# Mutating a minibinder against an actinomycete acetyltransferase

The starting design is an 80-residue minibinder that lays its β-sheet against a helix of an acetyltransferase from Actinomycetes.

Target sequence: MDVTVVDNPPAGRFEARTPTGEVAGFAEYTRSSSRIIFTHTEVDPAYKGTGVGSALAAGALDSARAQGLAVIPRCPFIKAYIDRHPAYADLVRRPSTSSPAHEPAPGAGPTAGP

Starting binder: MEIKVIMYDRDGGSVIVVVRINRKYGYIYGPAYVYLKNGKIEADIELIDFEEYEYVELTKEEKEVIRKMAIRIFREIILQ

Predicted starting complex, target first:
């Protein structure tokens, strides 16, 4: 699938756009000066299974790195992508498995994942 | 028990499948990562309690249902 991943800050999301300008999928976020929280990822049904979601994750994570942002993957798709693509591991705050860390969530409410 | 697939997509020769479990006090979300290892389809399942942002202990029944759903999707996308 040939898509370009672009940031849409007014909408609070990265978009995977086709050569004709259609949005094949998007990754929603909230952000502060120091971090970006990925909250929901969606791929249009017409493009499911084609790799658009993986392209979105890579493009969004590359952008977060270029901006010096820490990543909090509250979106399950992007979390799984990062777990299997360790080049992005250094950006990430992982979910705790024992006790609350000294790095609490940024106060964002729960979201309906992907 | 309500378990739904809410998204999936190809990641190279593997598939990421996102599932949601409806539990008494909310939804638990997370991925199953599905791949071939030594000719066998494997699924790594790591769901997160959305409210606590912590990995979740799943029952044997929940894991088996999720695994079957994830493997079916892998066959449809990769092995067709």
């Amino acid at each position: 699938m040939d898509v370009t991943v672009v940031d849409n800050p007014p909408a609070g999301r990265f978009e995977a756009r086709t050569p004709t300008g259609e949005v094949a999928g998007f990754a929603e976020y909230t952000r502060s000066s120091s971090r970006i929280i990925f909250t929901h990822t969606e791929v249009d049904p017409a493009y499911k299974g084609t790799g658009v979601g993986s392209a979105l994750a890579a493009g969004a994570l590359d952008s977060a790195r270029a901006q010096g942002l820490a990543v909090i993957p509250r979106c399950p798709f992007i979390k799984a992508y990062i777990d299997r693509h360790p080049a992005y591991a250094d950006l990430v705050r992982r979910p705790s498995t024992s006790s609350p860390a000294h790095e609490p969530a940024p106060g964002a409410g729960p979201t309906a994942g992907p | 028990m309500e378990i739904k697939v809410i998204m999936y997509d190809r990641d190279g020769g593997s598939v990421i499948v996102v599932v949601r479990i409806n539990r008494k006090y909310g939804y638990i979300y997370g991925p199953a990562y599905v791949y071939l290892k030594n000719g066998k389809i494997e699924a790594d399942i790591e769901l997160i309690d959305f409210e606590e942002y912590e990995y979740v202990e799943l029952t044997k029944e929940e894991k088996e249902v999720i695994r079957k759903m994830a493997i079916r999707i892998f066959r449809e996308i990769i092995l067709q």

Binder Ile16, Val18 and Pro31 cover a hydrophobic patch formed by target Pro76, Phe77, Ala80 and Tyr81. On one side, binder Asp9 hydrogen-bonds to the glycine-rich target backbone from Gly49 to Gly53. On the other, binder Asp44 forms a salt bridge with target Arg84.

All structures and outcomes here come from computational prediction and assessment of the interface, not from measurement. Each round begins from the current lead, the best design so far, and its mutations are kept only if they improve on it.

## Round 1: V18D and Y33E

Binder Val18 rests on target Pro76 and Phe77, and binder Tyr33 on target Arg84. With both mutated, the predicted grip loosens greatly. The variant cannot be placed reliably, so its contacts are unknown. Burying aspartate in a hydrophobic patch is a plausible cost, though either mutation could be responsible.

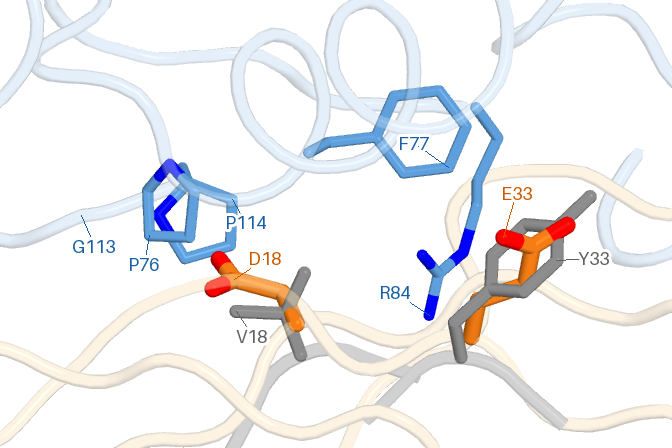
V18D and Y33E, laid onto the earlier pose near target Pro76, Phe77 and Arg84, with old side chains gray, new ones orange and target residues blue. Only one of the repeated predictions is pictured each time, with dashes for its possible hydrogen bonds; the text follows the consensus of the predictions, so the two can differ.

## Round 2: I6T and Y53L

Binder Ile6 has no stable partner, while Tyr53 touches target Pro95. The variant's modelled interaction keeps about the strength of the current lead. Thr6 grazes target Lys48 and Leu53 gives up the proline contact, which suggests that this contact contributes little.

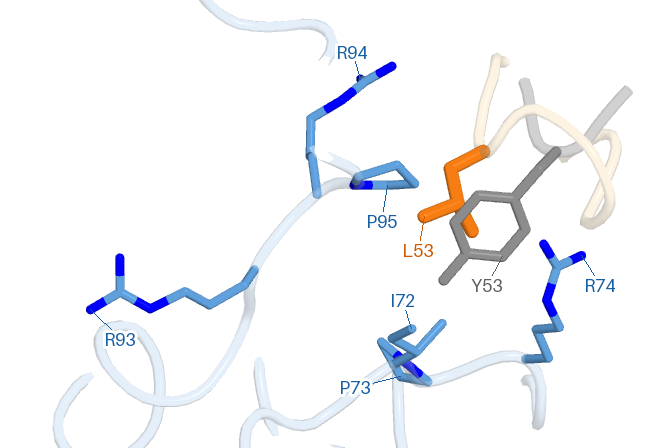
Y53L near target Arg93, Arg94 and Pro95.

## Round 3: M7F and E46Y

Binder Met7 lies against target Thr41 and Phe77, and binder Glu46 sits near the like charge of target Asp83. The pair of mutations seems neutral for predicted binding. In a shifted pose, Phe7 also reaches target Glu42 and Val43, and Tyr46 hydrogen-bonds to target Asp83. Added contacts need not improve a design.

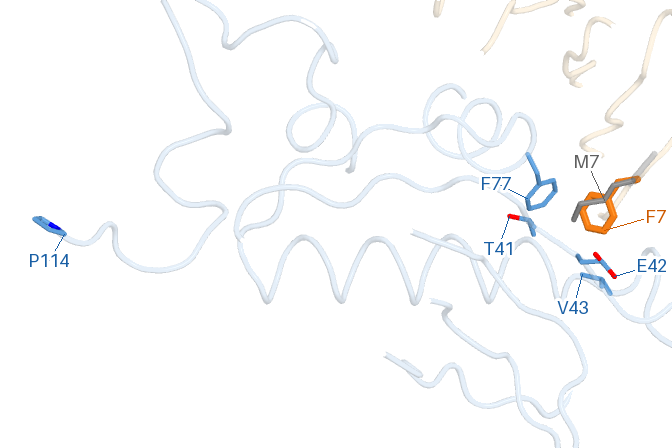
M7F beside target Thr41, Glu42, Val43 and Phe77.

## Round 4: D49K and V56K

Binder Asp49 and Val56 lie in loops, with no steady hold on the target. Changing both to lysine tightens the predicted grip greatly, and the variant becomes the current lead.

Neither lysine makes a stable contact, but the pose shifts and binder Tyr33 gains a hydrogen bond to the backbone of target Ala80. The added positive charge may favor this placement, although the contacts do not explain the gain or show which mutation supplies it.

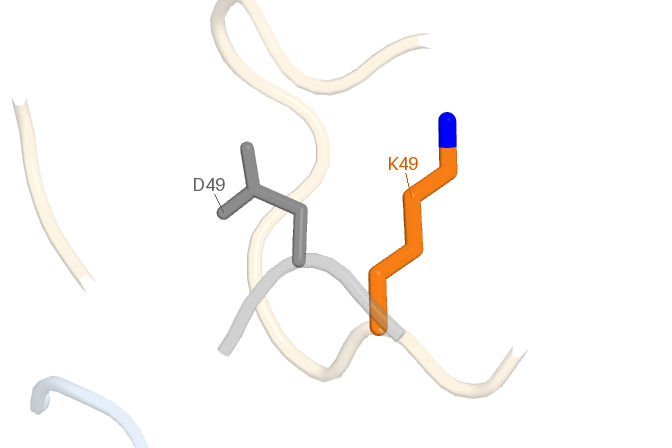
D49K, with no target residue close enough to draw.

## Round 5: E46L and I48L

Binder Glu46 now lacks a steady partner, while Ile48 meets target Pro76 and Lys79. The computed interaction loses strength against the current lead. Leu46 touches target Arg84, Leu48 moves to target Lys79 and Ala80, and binder Asp9 loses a hydrogen bond to the backbone of target Ser54. The altered seating may be the cost.

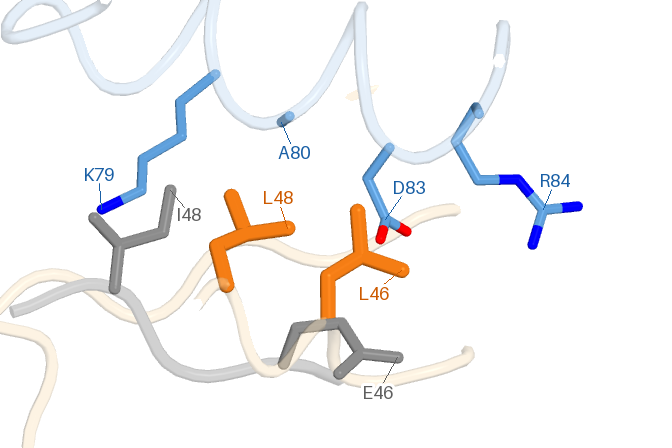
E46L and I48L near target Lys79, Ala80, Asp83 and Arg84, with the old binder laid onto the new pose.

## Round 6: I48L

Binder Ile48, against target Pro76 and Lys79, is now mutated alone. Predicted binding seems unchanged, so the current lead stays. Leucine keeps both contacts, and binder Lys49 and Phe50 engage target Lys79. Since this swap is tolerated, E46L probably causes the previous loss, at least alongside Leu48.

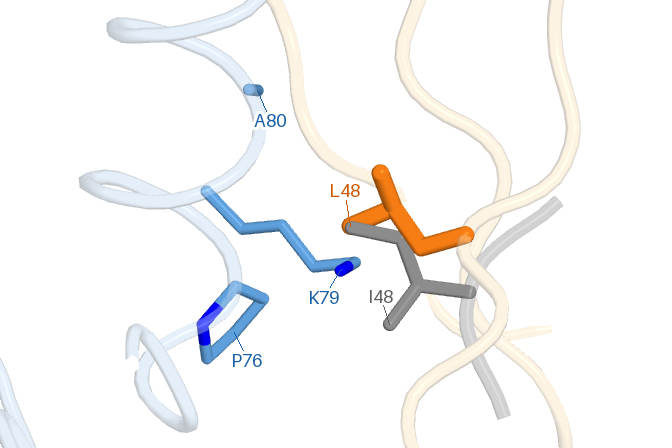
I48L beside target Pro76, Lys79 and Ala80.

## Round 7: I16Y

Binder Ile16 sits against target Phe77 and Tyr81. Tyrosine here loosens the modelled grip sharply. It keeps those neighbors and hydrogen-bonds to target Ser54, but the binder shifts, losing packing against target Gly49 and His85. The ring is probably too bulky for this site.

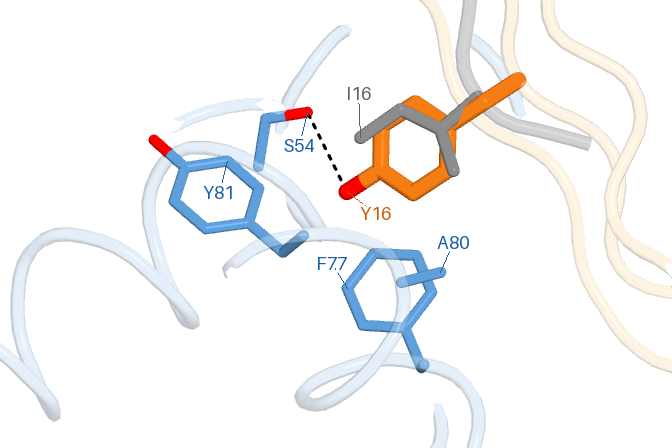
I16Y among target Ser54, Phe77, Ala80 and Tyr81.

## Round 8: E46L and E54I

Neither binder Glu46 nor Glu54 contacts the target consistently. Made hydrophobic, they give a weaker predicted interaction than the current lead. Leu46 meets target Asp83, Ile54 stays free, and binder Asp9 again loses its bond to target Ser54. The resemblance to round 5 casts suspicion on Leu46, without clearing Ile54.

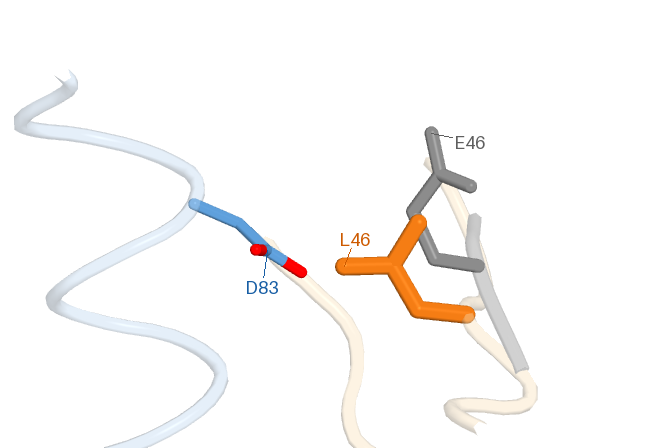
E46L beside target Asp83.

## Round 9: I28V and I48L

Binder Ile28 has no regular target contact, and Ile48 touches target Pro76 and Lys79. Together the mutations seem to help predicted binding, and both enter the current lead.

Leu48 now reaches target Ala80 as well, while binder Lys49 and Phe50 engage target Lys79 as in round 6. Because I48L alone is neutral, Val28 appears to make the difference in this pairing. It stays off the target, so it may act by changing how the sheet settles.

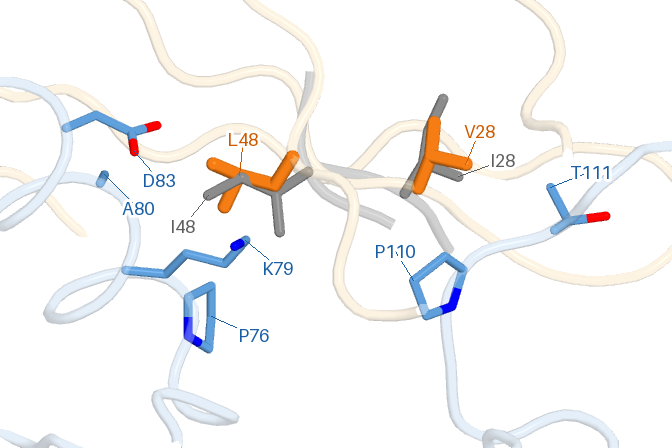
I28V and I48L, with target Pro76, Lys79, Ala80 and Pro110.

## Round 10: F50H and Y53A

Binder Phe50 nestles among target Arg74, Pro76 and Lys79, while binder Tyr53 brushes target Pro104 and Pro110. Mutating both loosens the computed grip. Neither replacement holds a contact, and the backbone of binder Lys49 loses its hydrogen bond to target Lys79. Histidine is probably a poor, polar substitute for the well-packed phenyl ring, though Ala53 may contribute.

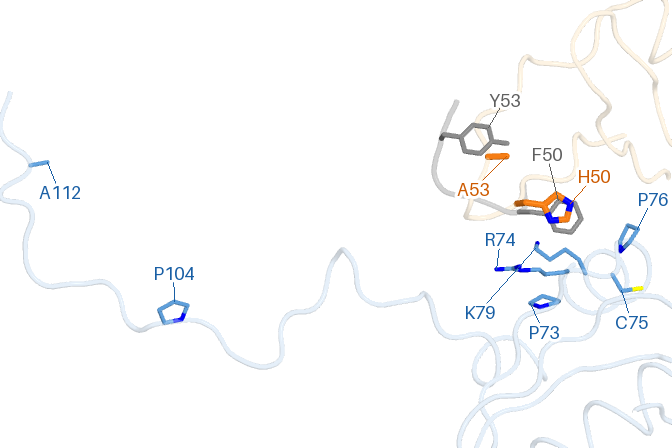
F50H and Y53A near target Arg74, Pro76, Lys79 and Pro104.

## Round 11: L48Y and K56I

Binder Leu48 fits against target Pro76, Lys79 and Ala80, and binder Lys56 now touches target Gly113. The variant's predicted interaction loses much of its strength. Tyr48 retains only target Lys79, Ile56 has no lasting contact, and the salt bridge from binder Asp44 breaks. An oversized ring may displace the loop, and the lost positive charge could also matter.

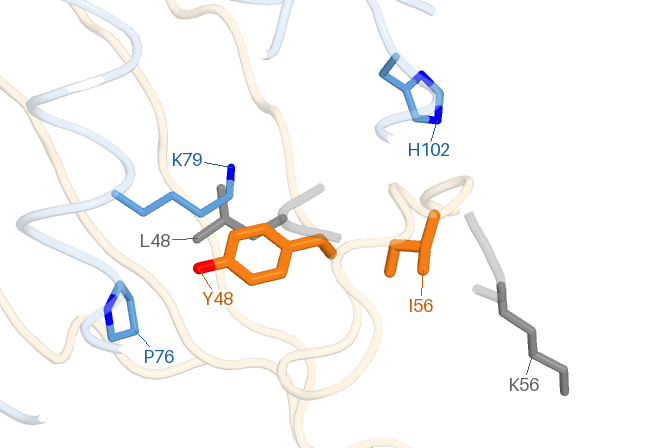
L48Y and K56I near target Pro76, Lys79 and His102, with the old binder laid onto the new pose.

## Round 12: E51I and Y53I

Binder Glu51 lies against target Glu103, and binder Tyr53 skims target Pro104 and Pro110. The isoleucines seem to hurt predicted binding badly. The pose shifts, leaving Ile51 just reaching target Val92 and Ile53 without a partner. Such modest contact changes hardly explain the loss, but β-branched residues may distort the loop.

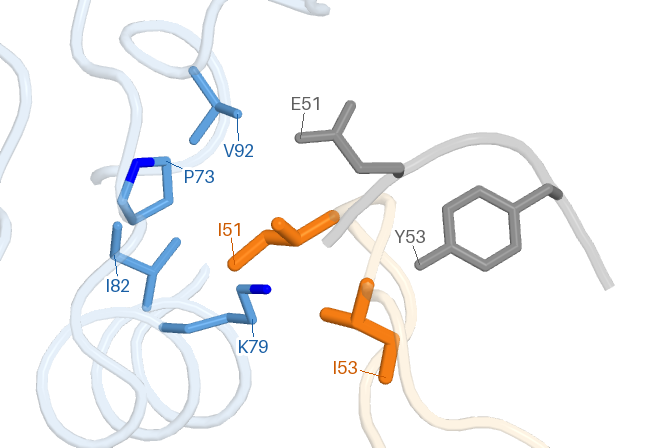
E51I and Y53I near target Pro73, Lys79, Ile82 and Val92, with the old binder laid onto the new pose.

## Round 13: I6M and F50I

Binder Ile6 grazes target Pro76, while binder Phe50 covers target Arg74, Pro76 and Lys79. The mutations loosen the modelled grip greatly. Neither new side chain keeps a steady contact, and binder Asp9 loses its bond to target Ser54. Together with round 10, this suggests that position 50 benefits from a ring that is both flat and nonpolar, although it is not changed alone.

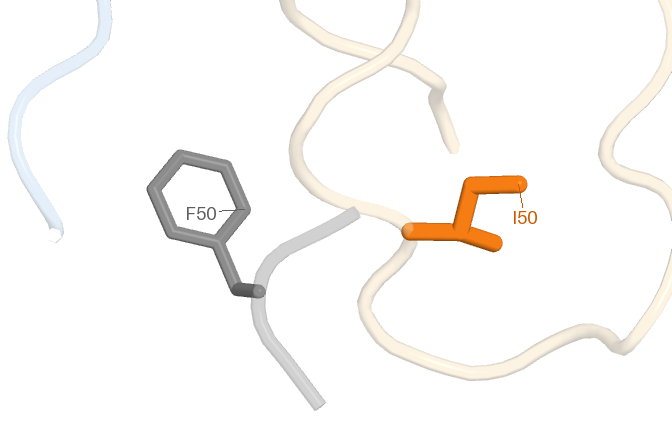
F50I, with the old binder laid onto the new pose and no target residue near enough to draw.

## Round 14: Y29K and E51A

Binder Tyr29 contacts target Pro76, and binder Glu51 contacts target Glu103. The computed interaction falls far below that of the current lead. Lys29 still reaches the proline, but Ala51 has no partner and binder Lys49 loses its backbone bond to target Lys79. Aromatic rings stack well on proline, so losing tyrosine may matter. So may losing Glu51, which is also replaced in round 12.

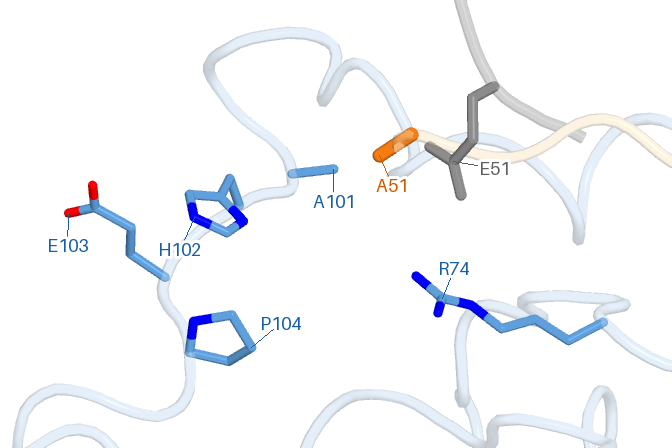
E51A near target Arg74, His102 and Glu103.

## Round 15: P31S

Binder Pro31, in the third strand, touches target Ala80. Serine seems to help predicted binding and joins the current lead.

Ser31 only brushes that alanine, and binder Tyr33 loses its contacts with it. However, binder Glu46 gains a salt bridge to target Arg84, despite nearing target Asp83, and binder Tyr29 reaches target Pro110. Serine restores the backbone NH that proline lacks, which may let the strand position its neighbors better.

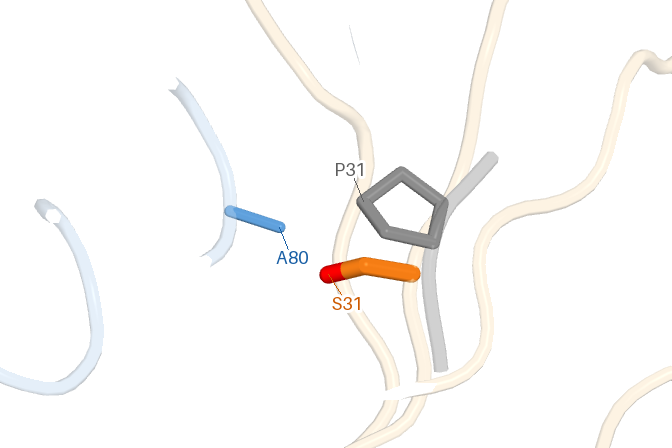
P31S beside target Ala80.

## Round 16: D9H and S31W

Binder Asp9 hydrogen-bonds along the target backbone from Gly49 to Ser54, while binder Ser31 lightly meets target Ala80. Replacing both loosens the predicted grip severely.

His9 bonds to target Ser54, but the backbone network disappears. Trp31 spreads over target Ala80, Asp83 and Arg84, and binder Ile16 leaves target Phe77 and Tyr81. Histidine probably cannot match a carboxylate at gathering backbone NH groups, and tryptophan may also pry the sheet away.

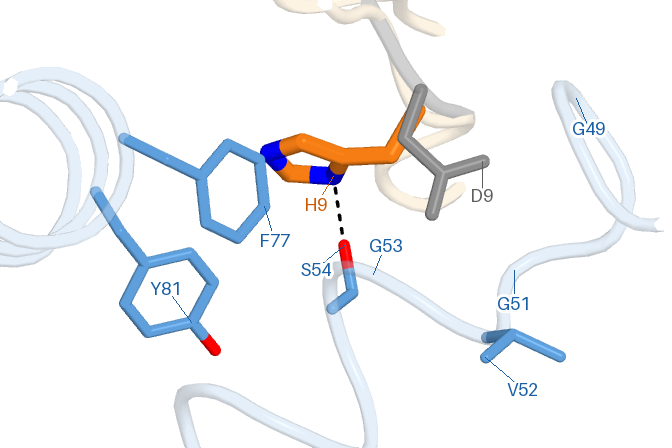
D9H beside target Gly49, Gly51, Gly53, Ser54 and Phe77.

## Round 17: I16F and Y33I

Binder Ile16 meets target Phe77 and Tyr81, and binder Tyr33 lies along target Arg84. The variant's modelled interaction is much weaker than the current lead's. Both replacements keep those partners, but binder Asp44 loses its salt bridge. Crowding at position 16 would agree with round 7, while Tyr33 may help hold the arginine in place.

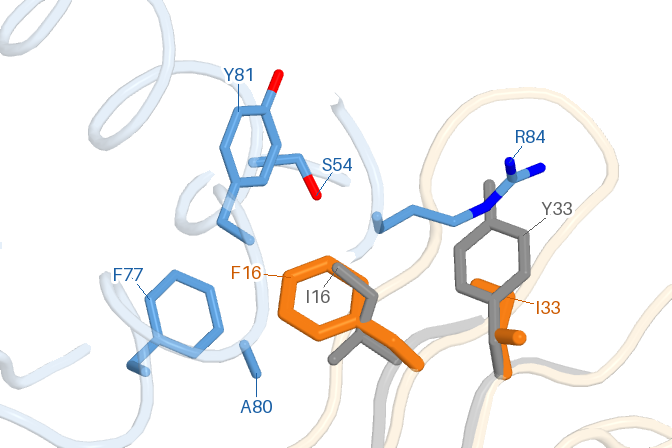
I16F and Y33I near target Phe77, Tyr81 and Arg84.

## Round 18: Y27F and I78F

Binder Tyr27 rests on target Gly109 and Pro110, while binder Ile78 has no stable contact. The mutations seem neutral for predicted binding and are not kept. Phe27 moves to target Gly107, Phe78 remains free, and binder Tyr29 leaves target Pro110. Contacts with this part of the target's tail appear exchangeable.

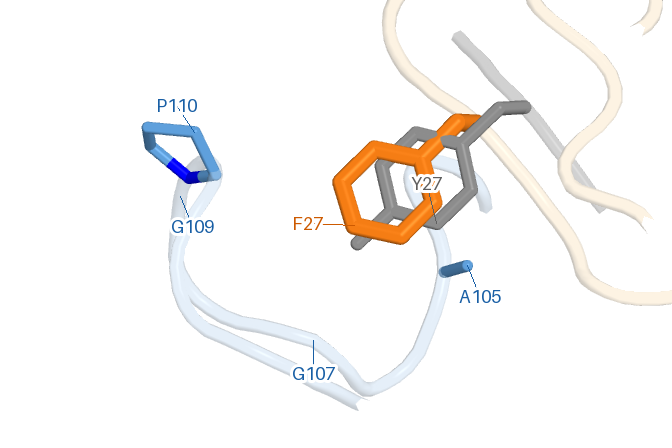
Y27F near target Gly107, Gly109 and Pro110.

## The final design and what the target favors

The best design carries I28V, P31S, I48L, D49K and V56K. Its interface is modelled with confidence, and its predicted binding is far better than that of the starting design.

Final binder: MEIKVIMYDRDGGSVIVVVRINRKYGYVYGSAYVYLKNGKIEADIELLKFEEYEYKELTKEEKEVIRKMAIRIFREIILQ

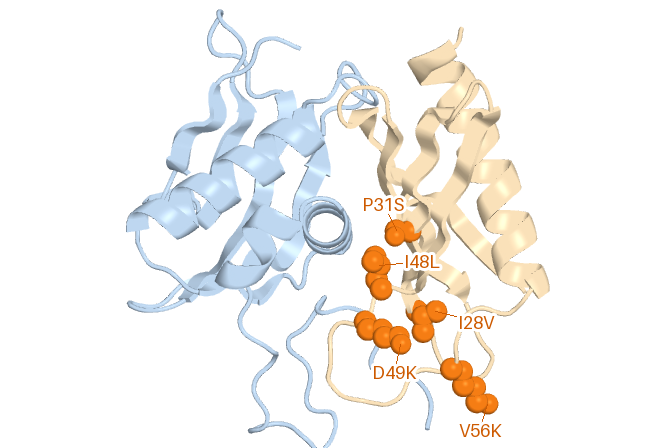
The final complex, with the target pale blue, the binder pale orange and side chains that differ from the start as orange spheres.

The predictions favor a binder with aspartate at position 9, facing the target's glycine-rich backbone, and compact aliphatic side chains at 16, 18 and 48, covering the target helix from Pro76 to Tyr81. Aromatic rings at binder positions 29 and 50 flank target Pro76, while binder Tyr33 and the acidic Asp44 and Glu46 surround target Arg84. Several of these preferences are inferred from paired mutations or from contacts alone.

The predictions also reward binder residues with little direct contact: serine at 31, valine at 28 alongside Leu48, and the lysines at 49 and 56 as a pair. They disfavor an aromatic ring at 16 and, probably, leucine at 46. With less certainty about the individual cause, they also argue against charge at 18, large rings at 31 or 48, and replacing Asp9, Tyr33, Phe50 or Glu51.